# Antibody replacements against a Mucoromycota mitogen-activated protein kinase

The target is a mitogen-activated protein kinase from Mucoromycota, possibly a single domain: MSSMSVQDAVETLSFPYYDQGLKAVAISDRDGVTLVKCLSSTASPSILEQVLPTTFAVANAQASKLGLKKNKSIVSIFGLHQVVQLDQSPLIITMVANAHANTGALLDLGNALKEITQVIVNAMQKQQAGNGGVV

The starting antibody Fv, numbered sequentially along each chain: VH: EVQLVESGGSVVQPGRALRLSCAASGITAFPLGTYWVRQAPGKGLEWLGVIFDVSNSTYYADSVKGRFTISRDNSKNTLYLQMNSLRIEDTAVYYCAKRLLDLTVSGPYSVVWGQGTTVTVSS VL: QSVLTQPRSVSGSPGQSVTISCTGTSSDVRIYDKVSWYQQHPGKAPKFMIYDVSNRASGVPDRFSGSKSGNTASLIISGLQAEDEADYYCSSYLNYAQLVFGGGTQLTVL

A model of the two together, with the target as the first chain:
Amino acid sequence: MSSMSVQDAVETLSFPYYDQGLKAVAISDRDGVTLVKCLSSTASPSILEQVLPTTFAVANAQASKLGLKKNKSIVSIFGLHQVVQLDQSPLIITMVANAHANTGALLDLGNALKEITQVIVNAMQKQQAGNGGVV
Amino acid sequence: EVQLVESGGSVVQPGRALRLSCAASGITAFPLGTYWVRQAPGKGLEWLGVIFDVSNSTYYADSVKGRFTISRDNSKNTLYLQMNSLRIEDTAVYYCAKRLLDLTVSGPYSVVWGQGTTVTVSS
Amino acid sequence: QSVLTQPRSVSGSPGQSVTISCTGTSSDVRIYDKVSWYQQHPGKAPKFMIYDVSNRASGVPDRFSGSKSGNTASLIISGLQAEDEADYYCSSYLNYAQLVFGGGTQLTVL
Repeated sequence: MSSMSVQDAVETLSFPYYDQGLKAVAISDRDGVTLVKCLSSTASPSILEQVLPTTFAVANAQASKLGLKKNKSIVSIFGLHQVVQLDQSPLIITMVANAHANTGALLDLGNALKEITQVIVNAMQKQQAGNGGVV
Repeated sequence: EVQLVESGGSVVQPGRALRLSCAASGITAFPLGTYWVRQAPGKGLEWLGVIFDVSNSTYYADSVKGRFTISRDNSKNTLYLQMNSLRIEDTAVYYCAKRLLDLTVSGPYSVVWGQGTTVTVSS
Repeated sequence: QSVLTQPRSVSGSPGQSVTISCTGTSSDVRIYDKVSWYQQHPGKAPKFMIYDVSNRASGVPDRFSGSKSGNTASLIISGLQAEDEADYYCSSYLNYAQLVFGGGTQLTVL
């Protein structure tokens, strides 16, 4: 379906979490190219910089060396913010929230967003196969 | 096939309470939210509230806020509308409606409605 | 509904085209990209017809189409048939939680 339907679904799922401290949600590739971006009405667009997904890609690769197989998520808590990121290869889900927001609730949102993100992954694979043409 | 079936509508006196149910079956698409909507005799559609399937957050229209409560029984795929302090103007057909996204083909949104259940508030 | 305004009634003859308008007053122009249309026959539940202004829901005939210009969405029914006689509602979301409906338009097929 169109990217507008996916954008709207992510917005719809994220909306109730803004009152719980969520500021932003993005779905991007490992190079930081944003495919879906949602901001609360009070959040600065700058809160979702390219560095977040590119930093996750490097950090998650290192975390996966712990001998427990591929790492699935990273939670980073700072003074005023927390960043919750999930691996949905080849894409990355990034959520930025107030530091005191309920991390468990954000992970629940992230898991639901994985299902929506899989729609994007499937569309990318279908387009890639179509662009390869018929041999 | 997705089906929604409302039940619990009846004739009640003003000031009483009533609980409506919305039973869902055949859901294979991703649920985005479930809505209660009513229609007074000869009138249009009026949104009453929503529960979001992931967060369980609820939101209500000003006309019913504080009197109506939406809840869900996770084990039964059933949604409830608890209506307290009923008034004559609450007389209507009550519908539940579910917004769904078909993830299998990047498919369109769909909105499925139940058949409605009738509530009559009269002395 | 103060947010979405529809004409009370429209009429047409079989084979003609009719247009039902839905005009909004919200300054948030994004809601006008998310207009849906519902058809309701007497005694029946509403049926989902059009979403995101112009996309037909599954099973909806090609003679139903949607468009918008500015803050006005339109449902266009071409090749009008007797079974199209029904009430039609537009709707949108004010803030993803708040679903609003227009007042409804009664279509009469003469």

All structures and binding changes here come from a computer model's assessment of predicted interfaces, not from measurement.

## Trial 1

What does heavy Phe52Leu + heavy Ser106Tyr do to the starting design, the first baseline? Phe52, in CDR-H2, rests against target Thr12 and Pro16. Ser106, in CDR-H3, shares a backbone hydrogen bond with target Met1.

Result: The pair is predicted to diminish binding sharply, so the baseline stays. Leu52 keeps both partners, while Tyr106 trades the hydrogen bond for packing against target Met1 and Met4. Heavy Leu101 and Gly107 engage target Ser5, but heavy Leu32 loses target Leu13. Leucine may cover its patch less well than a flat ring, though either replacement could be responsible.

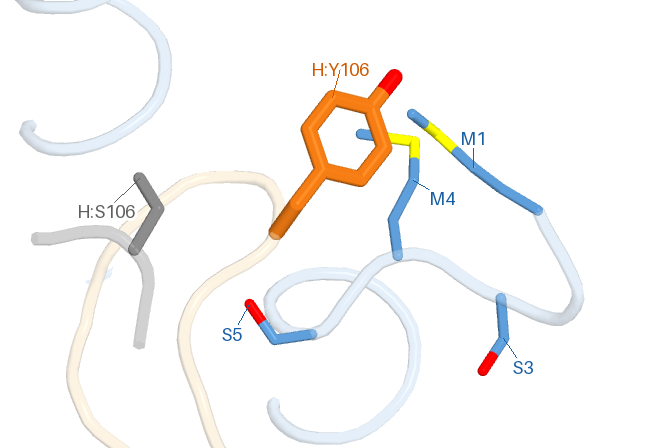
Heavy Ser106Tyr near target Met1, Ser3, Met4 and Ser5, with the old binder laid onto the new pose (old side chain gray, new orange, target residues blue). The close-ups each come from a single predicted structure, whose polar contacts are dashed; the text follows the consensus of the predictions, so the two can differ.

## Trial 2

How does heavy Val105Asp + light Val53Ala fare? Val105, in CDR-H3, only grazes target Met1, and Val53, in CDR-L2, has no stable partner on the target.

Result: These replacements are predicted to boost binding, and both enter the baseline. Neither new residue holds a steady target contact here, so the contacts do not explain the gain.

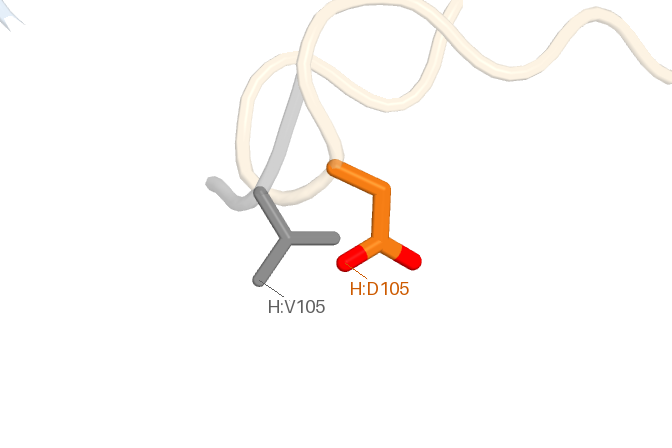
Heavy Val105Asp, with no target residue near enough to be drawn.

## Trial 3

What happens with two threonines, heavy Phe52Thr + heavy Gly107Thr? Phe52 covers target Thr12 and Pro16, while Gly107, in CDR-H3, brushes target Ser5.

Result: A steep drop in binding is predicted, and the baseline stands. The model cannot place the antibody reliably. Threonine may offer too little surface at 52, or restrict a loop that relies on glycine's flexibility at 107.

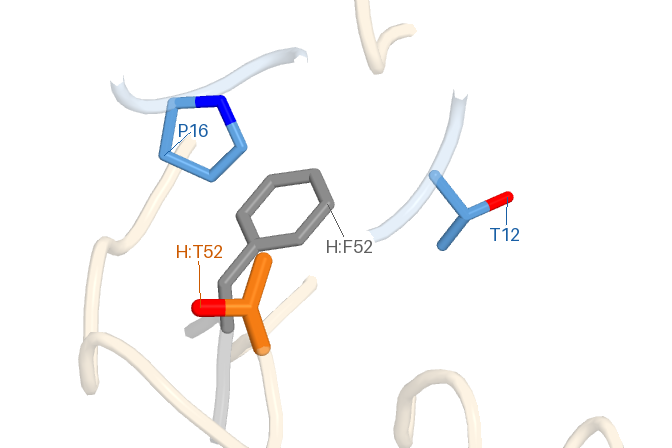
Heavy Phe52Thr beside target Thr12 and Pro16.

## Trial 4

What follows from changing backbone flexibility with heavy Ser57Gly + light Ala97Pro? Ser57, in CDR-H2, contacts target Pro16, and Ala97, in CDR-L3, contacts target Phe15.

Result: This combination is predicted to diminish binding greatly and is dropped. Gly57 hardly reaches Pro16. Pro97 still meets Phe15, but light Asn95 loses that residue and light Tyr96 loses target Glu11 and Thr12. Proline's rigid backbone may reshape CDR-L3 at its neighbors' expense.

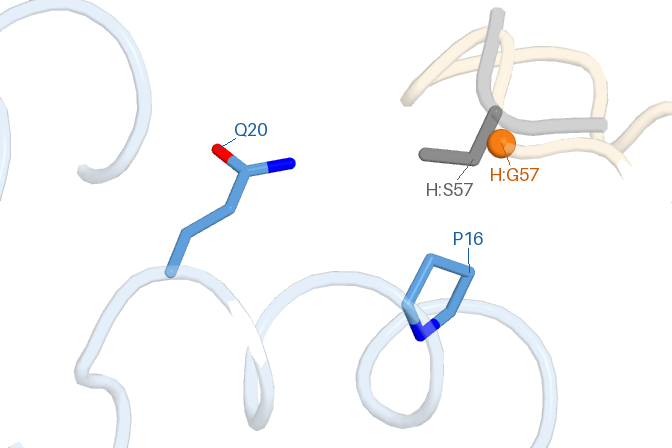
Heavy Ser57Gly near target Pro16 and Gln20.

## Trial 5

How does CDR-H3 respond to heavy Arg99Pro + heavy Leu103Val? Arg99 forms a salt bridge with target Asp8 and a hydrogen bond with target Thr12. Leu103 lies against target Glu115 and Val119.

Result: The baseline remains, as the pair is predicted to diminish binding severely. Val103 keeps both partners, but Pro99 has none. The antibody shifts, pulling heavy Phe52 off target Thr12 and heavy Val54 off target Leu13 and Ala112. Losing arginine's polar anchor is a plausible cause.

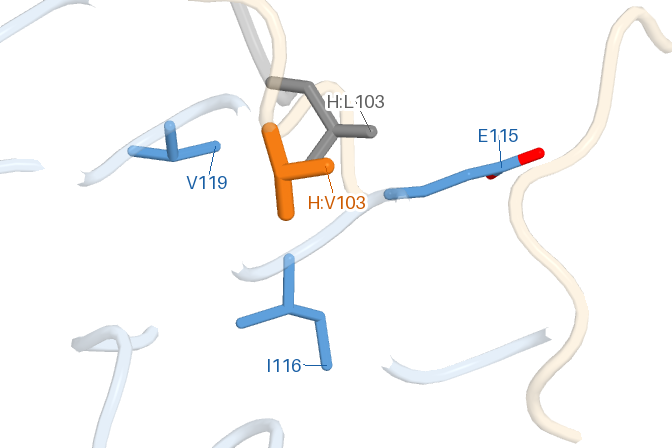
Heavy Leu103Val with target Glu115, Ile116 and Val119.

## Trial 6

What about the nonpolar exchanges heavy Leu103Met + light Ala97Leu? Leu103 touches target Glu115 and Val119, and the small Ala97 sits against target Phe15.

Result: Predicted binding falls steeply, and neither replacement is kept. No dependable binding arrangement emerges. Leucine may crowd the space beside Phe15, or flexible methionine may fit less well at 103.

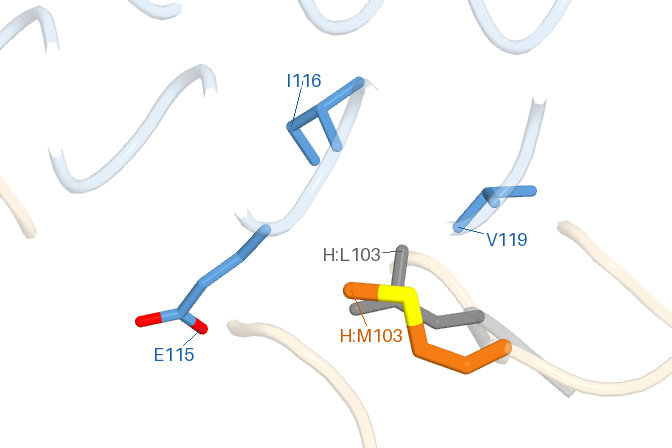
Heavy Leu103Met alongside target Glu115, Ile116 and Val119.

## Trial 7

What comes of removing one aromatic ring and adding another, in heavy Phe52Thr + heavy Leu101Phe? Phe52 lies on target Thr12 and Pro16. Leu101, in CDR-H3, only skims target Ser5, Ala9 and Ile116.

Result: The exchange is predicted to diminish binding drastically, leaving the baseline in place. Again the antibody's placement is uncertain. All three variants lacking Phe52 fare badly, which suggests that its ring matters and leaves the effect of Phe101 unresolved.

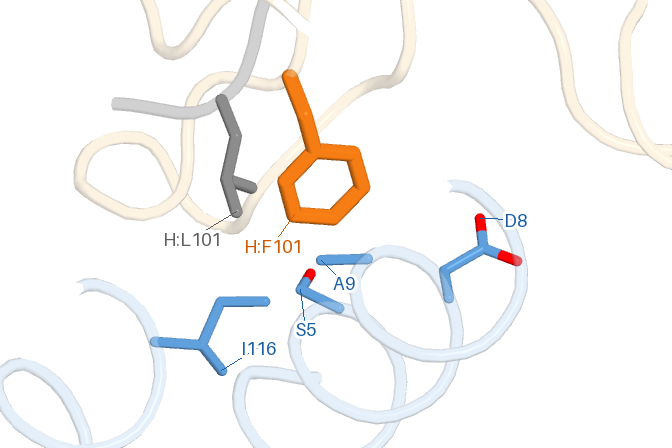
Heavy Leu101Phe near target Ser5, Asp8, Ala9 and Ile116.

## Trial 8

Where does heavy Phe30Leu + light Lys34Tyr lead? Phe30, in CDR-H1, touches target Leu13, Glu115 and Ile116. Lys34, in CDR-L1, forms a salt bridge with target Asp8.

Result: A large loss of binding is predicted, so both are discarded. The model finds no trustworthy arrangement for the complex. Neutral tyrosine cannot supply lysine's charge beside Asp8, which may account for the loss, although position 30 also changes.

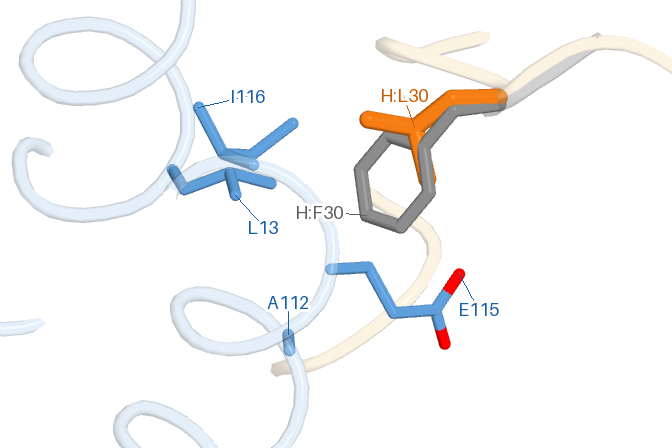
Heavy Phe30Leu, with the variant laid onto the earlier design's pose, near target Leu13, Ala112, Glu115 and Ile116.

## Trial 9

What is the effect of heavy Asn56Gly + light Lys34Arg? Asn56, in CDR-H2, makes no lasting target contact, while Lys34 pairs with target Asp8.

Result: Binding is predicted to stay about level, and the baseline is retained. Gly56 also lacks a partner. Arg34 only brushes Asp8, and light Asp52 gains a hydrogen bond to target Ser5. Keeping a positive charge at 34 may matter more than keeping the exact salt bridge.

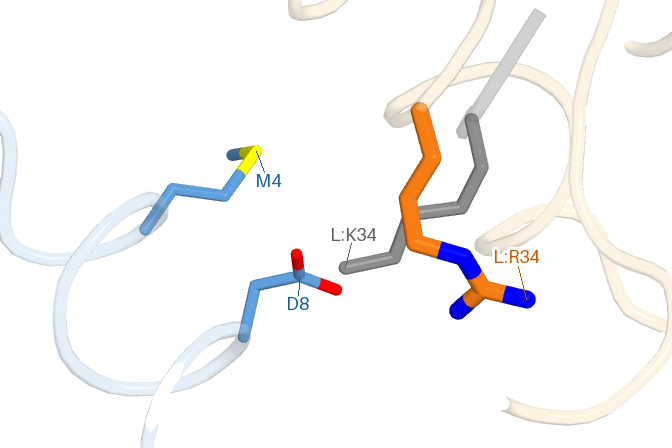
Light Lys34Arg near target Met4 and Asp8.

## Trial 10

How do two arginines, heavy Leu103Arg + light Lys34Arg, compare with the baseline? Leu103 rests on target Glu115 and Val119, and Lys34 bridges to target Asp8.

Result: They are predicted to diminish binding and are not adopted. Arg103 keeps both partners, adding a salt bridge with Glu115 and a backbone hydrogen bond to target Asn122. Arg34 again grazes Asp8, light Asp52 bonds to target Ser5, and light Tyr96 gains Asp8. Since Arg34 seems tolerated in trial 9, Arg103 is the likelier cause: its new bonds may not repay the cost of stripping water from a charge.

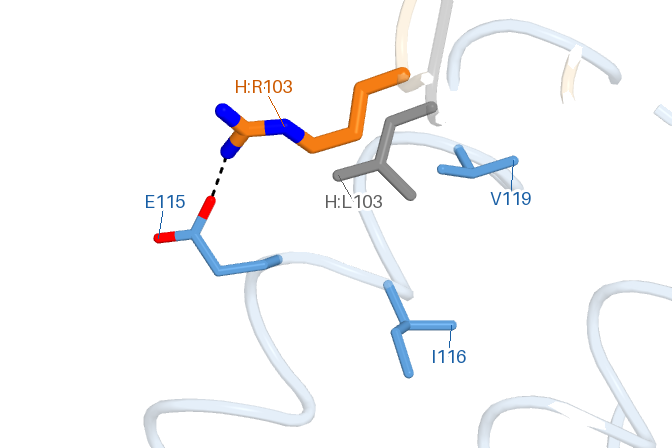
Heavy Leu103Arg beside target Glu115, Ile116 and Val119.

## Trial 11

What does heavy Leu103Tyr + light Tyr51Arg bring? Leu103 contacts target Glu115 and Val119, whereas the framework residue Tyr51 has no consistent target contact.

Result: This pair, too, is predicted to diminish binding, so the baseline holds. Tyr103 hydrogen-bonds to Glu115 and touches Val119, while Arg51 finds no partner. Small gains appear at target Ser5 and Glu115, but heavy Phe30 loses target Ile116 and heavy Val54 loses target Leu13. The bulkier ring may disturb nearby nonpolar packing.

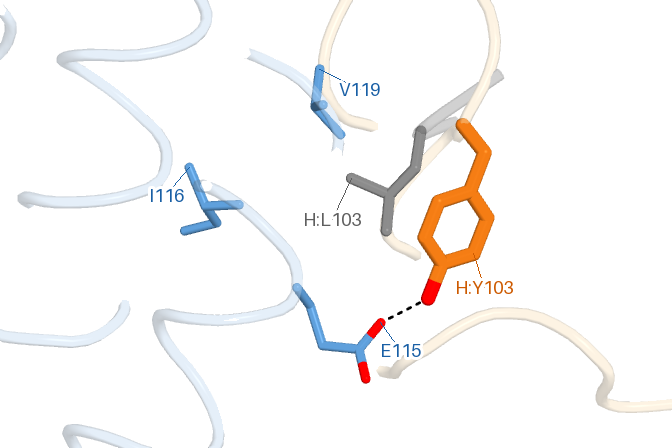
Heavy Leu103Tyr with target Glu115, Ile116 and Val119.

## Trial 12

What if CDR-H3 takes heavy Leu101Phe + heavy Tyr109Leu? Leu101 lightly touches target Ser5, Ala9 and Ile116, and in this baseline Tyr109 only grazes Ser5.

Result: The two are predicted to boost binding and join the baseline. Phe101 packs against target Ser5, Val6, Ala9, Ile116 and Val119, and Leu109 settles against Ser5 and Asp8. The ring probably fills a mostly nonpolar space between two target helices, though the credit cannot be divided. Its fit here points further toward Phe52Thr as the problem in trial 7.

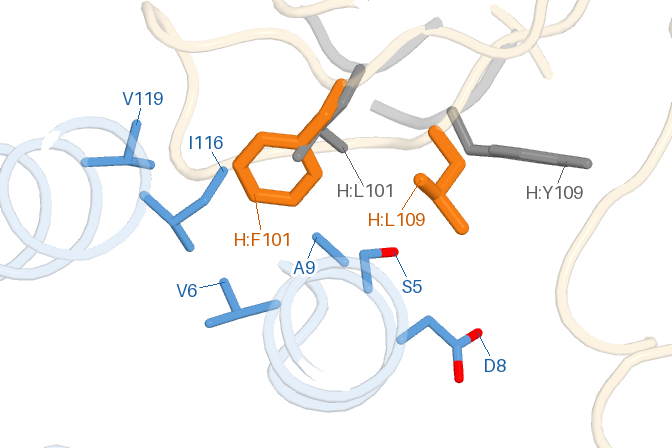
Heavy Leu101Phe + heavy Tyr109Leu among target Ser5, Val6, Asp8, Ala9, Ile116 and Val119.

## Trial 13

How does the interface take heavy Arg99Glu + light Tyr96Gln? Arg99 hydrogen-bonds to target Thr12, and Tyr96, in CDR-L3, spans target Glu11, Thr12 and Phe15.

Result: This variant is predicted to diminish binding greatly and is set aside. Glu99 has no steady partner, and Gln96 keeps only Phe15. Light Asp52 loses target Met4, and light Asn95 loses Phe15. Acidic target Asp8 and Glu11 may repel the glutamate, while glutamine covers less surface than tyrosine.

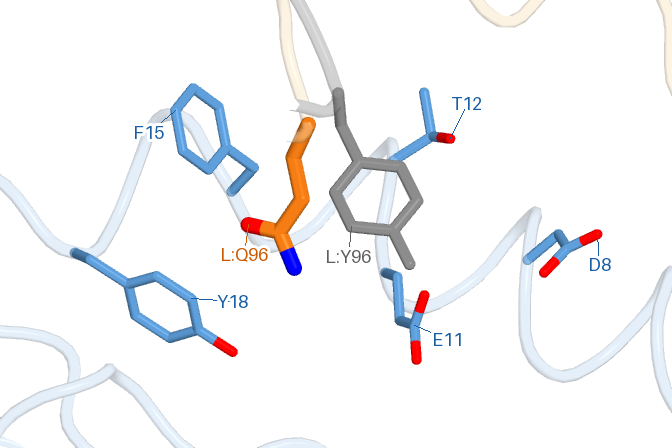
Light Tyr96Gln near target Asp8, Glu11, Thr12, Phe15 and Tyr18.

## Trial 14

What happens when heavy Phe30Leu + light Tyr96Arg replaces two rings? Phe30 now touches target Leu13, Ala112, Glu115 and Ile116, and Tyr96 covers target Glu11, Thr12 and Phe15.

Result: Predicted binding is essentially unchanged, and so is the baseline. Leu30 retains only Ile116. Arg96 forms salt bridges with target Asp8 and Glu11 and still meets Phe15, which light Asn95 loses. Charge pairing may offset the lost packing. The apparent tolerance of Leu30 also points toward Lys34Tyr as the trouble in trial 8.

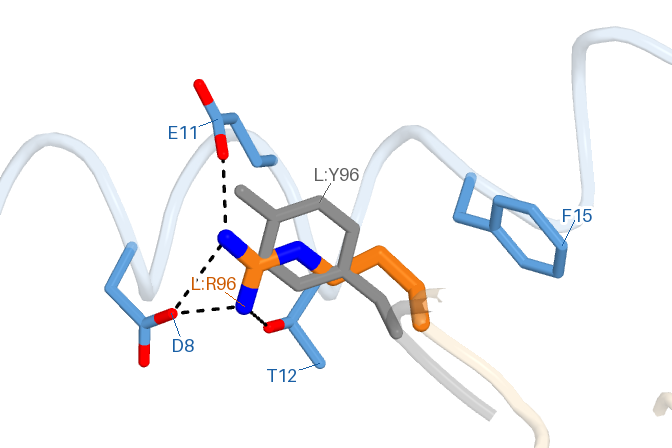
Light Tyr96Arg beside target Asp8, Glu11, Thr12 and Phe15.

## Trial 15

What follows from heavy Phe101Arg + heavy Leu109Phe? Phe101 contacts target Ser5, Val6, Ala9, Ile116 and Val119, and Leu109 contacts Ser5 and Asp8.

Result: The baseline stays, because these replacements are predicted to diminish binding sharply. Arg101 keeps only Ser5, and Phe109 has no stable partner. Heavy Tyr59 gains target Pro16, while light Asp52 loses target Met4. A charge probably suits the nonpolar space at 101 poorly, and position 109 may accommodate leucine better than a ring.

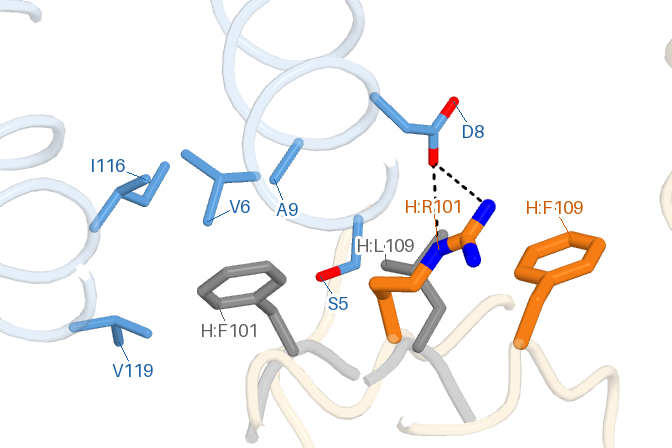
Heavy Phe101Arg + heavy Leu109Phe near target Ser5, Val6, Asp8, Ala9, Ile116 and Val119.

## Trial 16

How does heavy Phe30Leu + light Asn55Thr fare? Phe30 reaches target Leu13, Ala112, Glu115 and Ile116, while Asn55, in CDR-L2, just brushes target Ser2.

Result: The prediction shows little change in binding, and the pair is not carried forward. Leu30 again keeps only Ile116, Thr55 lacks a steady contact, and heavy Pro108 gains target Ser5. The extra reach of Phe30 appears to contribute little.

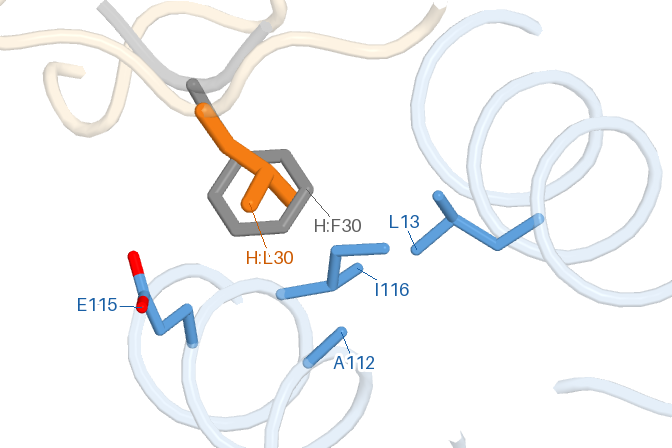
Heavy Phe30Leu with target Leu13, Ala112, Glu115 and Ile116.

## Trial 17

What does heavy Phe30Leu + heavy Pro108Gln do? Phe30 lies against target Leu13, Ala112, Glu115 and Ile116. Pro108, in CDR-H3, has no persistent target contact in the baseline.

Result: Together they are predicted to boost binding, and both enter the baseline. Leu30 touches only Ile116 and Gln108 has no steady partner, so the contacts offer no explanation. Trials 14 and 16 hint that the gain comes from Gln108, perhaps by relaxing the loop, but no variant isolates it.

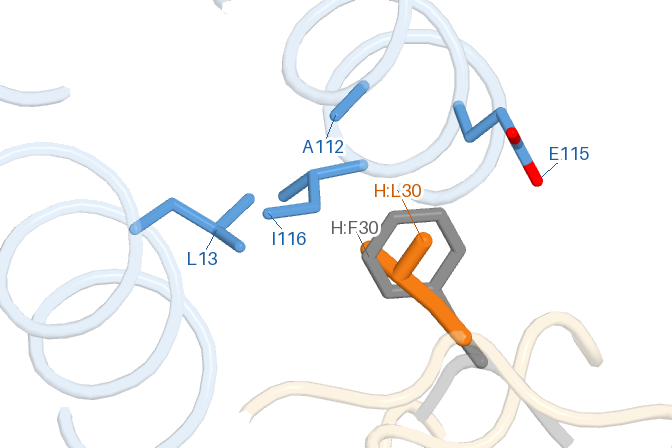
Heavy Phe30Leu near target Leu13, Ala112, Glu115 and Ile116.

## The final design

The best design overall comes from trial 17: VH: EVQLVESGGSVVQPGRALRLSCAASGITALPLGTYWVRQAPGKGLEWLGVIFDVSNSTYYADSVKGRFTISRDNSKNTLYLQMNSLRIEDTAVYYCAKRLFDLTDSGQLSVVWGQGTTVTVSS VL: QSVLTQPRSVSGSPGQSVTISCTGTSSDVRIYDKVSWYQQHPGKAPKFMIYDASNRASGVPDRFSGSKSGNTASLIISGLQAEDEADYYCSSYLNYAQLVFGGGTQLTVL

It carries heavy Phe30Leu + Leu101Phe + Val105Asp + Pro108Gln + Tyr109Leu and light Val53Ala. These are predicted to boost binding greatly over the start, and the model is confident in the interface. Here heavy Asp105 forms a salt bridge with target Lys126, a contact not seen in trial 2.

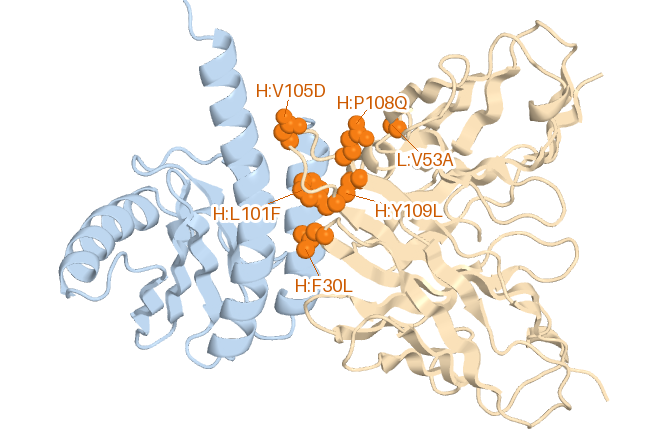
The whole final complex, with the target pale blue, the binder pale orange and side chains that differ from the start as orange spheres.

## What this target wants from a binder

Because replacements come in pairs, single-position preferences are inferences. The predictions favor nonpolar packing on the target's helices: heavy Phe52 over target Thr12 and Pro16, heavy Phe101 among target Val6, Ala9, Ile116 and Val119, and heavy Leu103 against target Glu115 and Val119. Leucine also suits heavy 109 and suffices at heavy 30.

Near acidic target Asp8 and Glu11, they favor positive charge, with arginine at heavy 99 and lysine or arginine at light 34. Beside target Phe15, they favor tyrosine or arginine at light 96 and a small alanine at light 97.

The predictions argue against shrinking heavy Phe52, removing the charge at heavy 99 or light 34, placing a charge at heavy 101, and putting proline or leucine at light 97. They also discourage trading heavy Leu103 for extra polar bonds, since a design with more contacts can still be predicted to bind less well.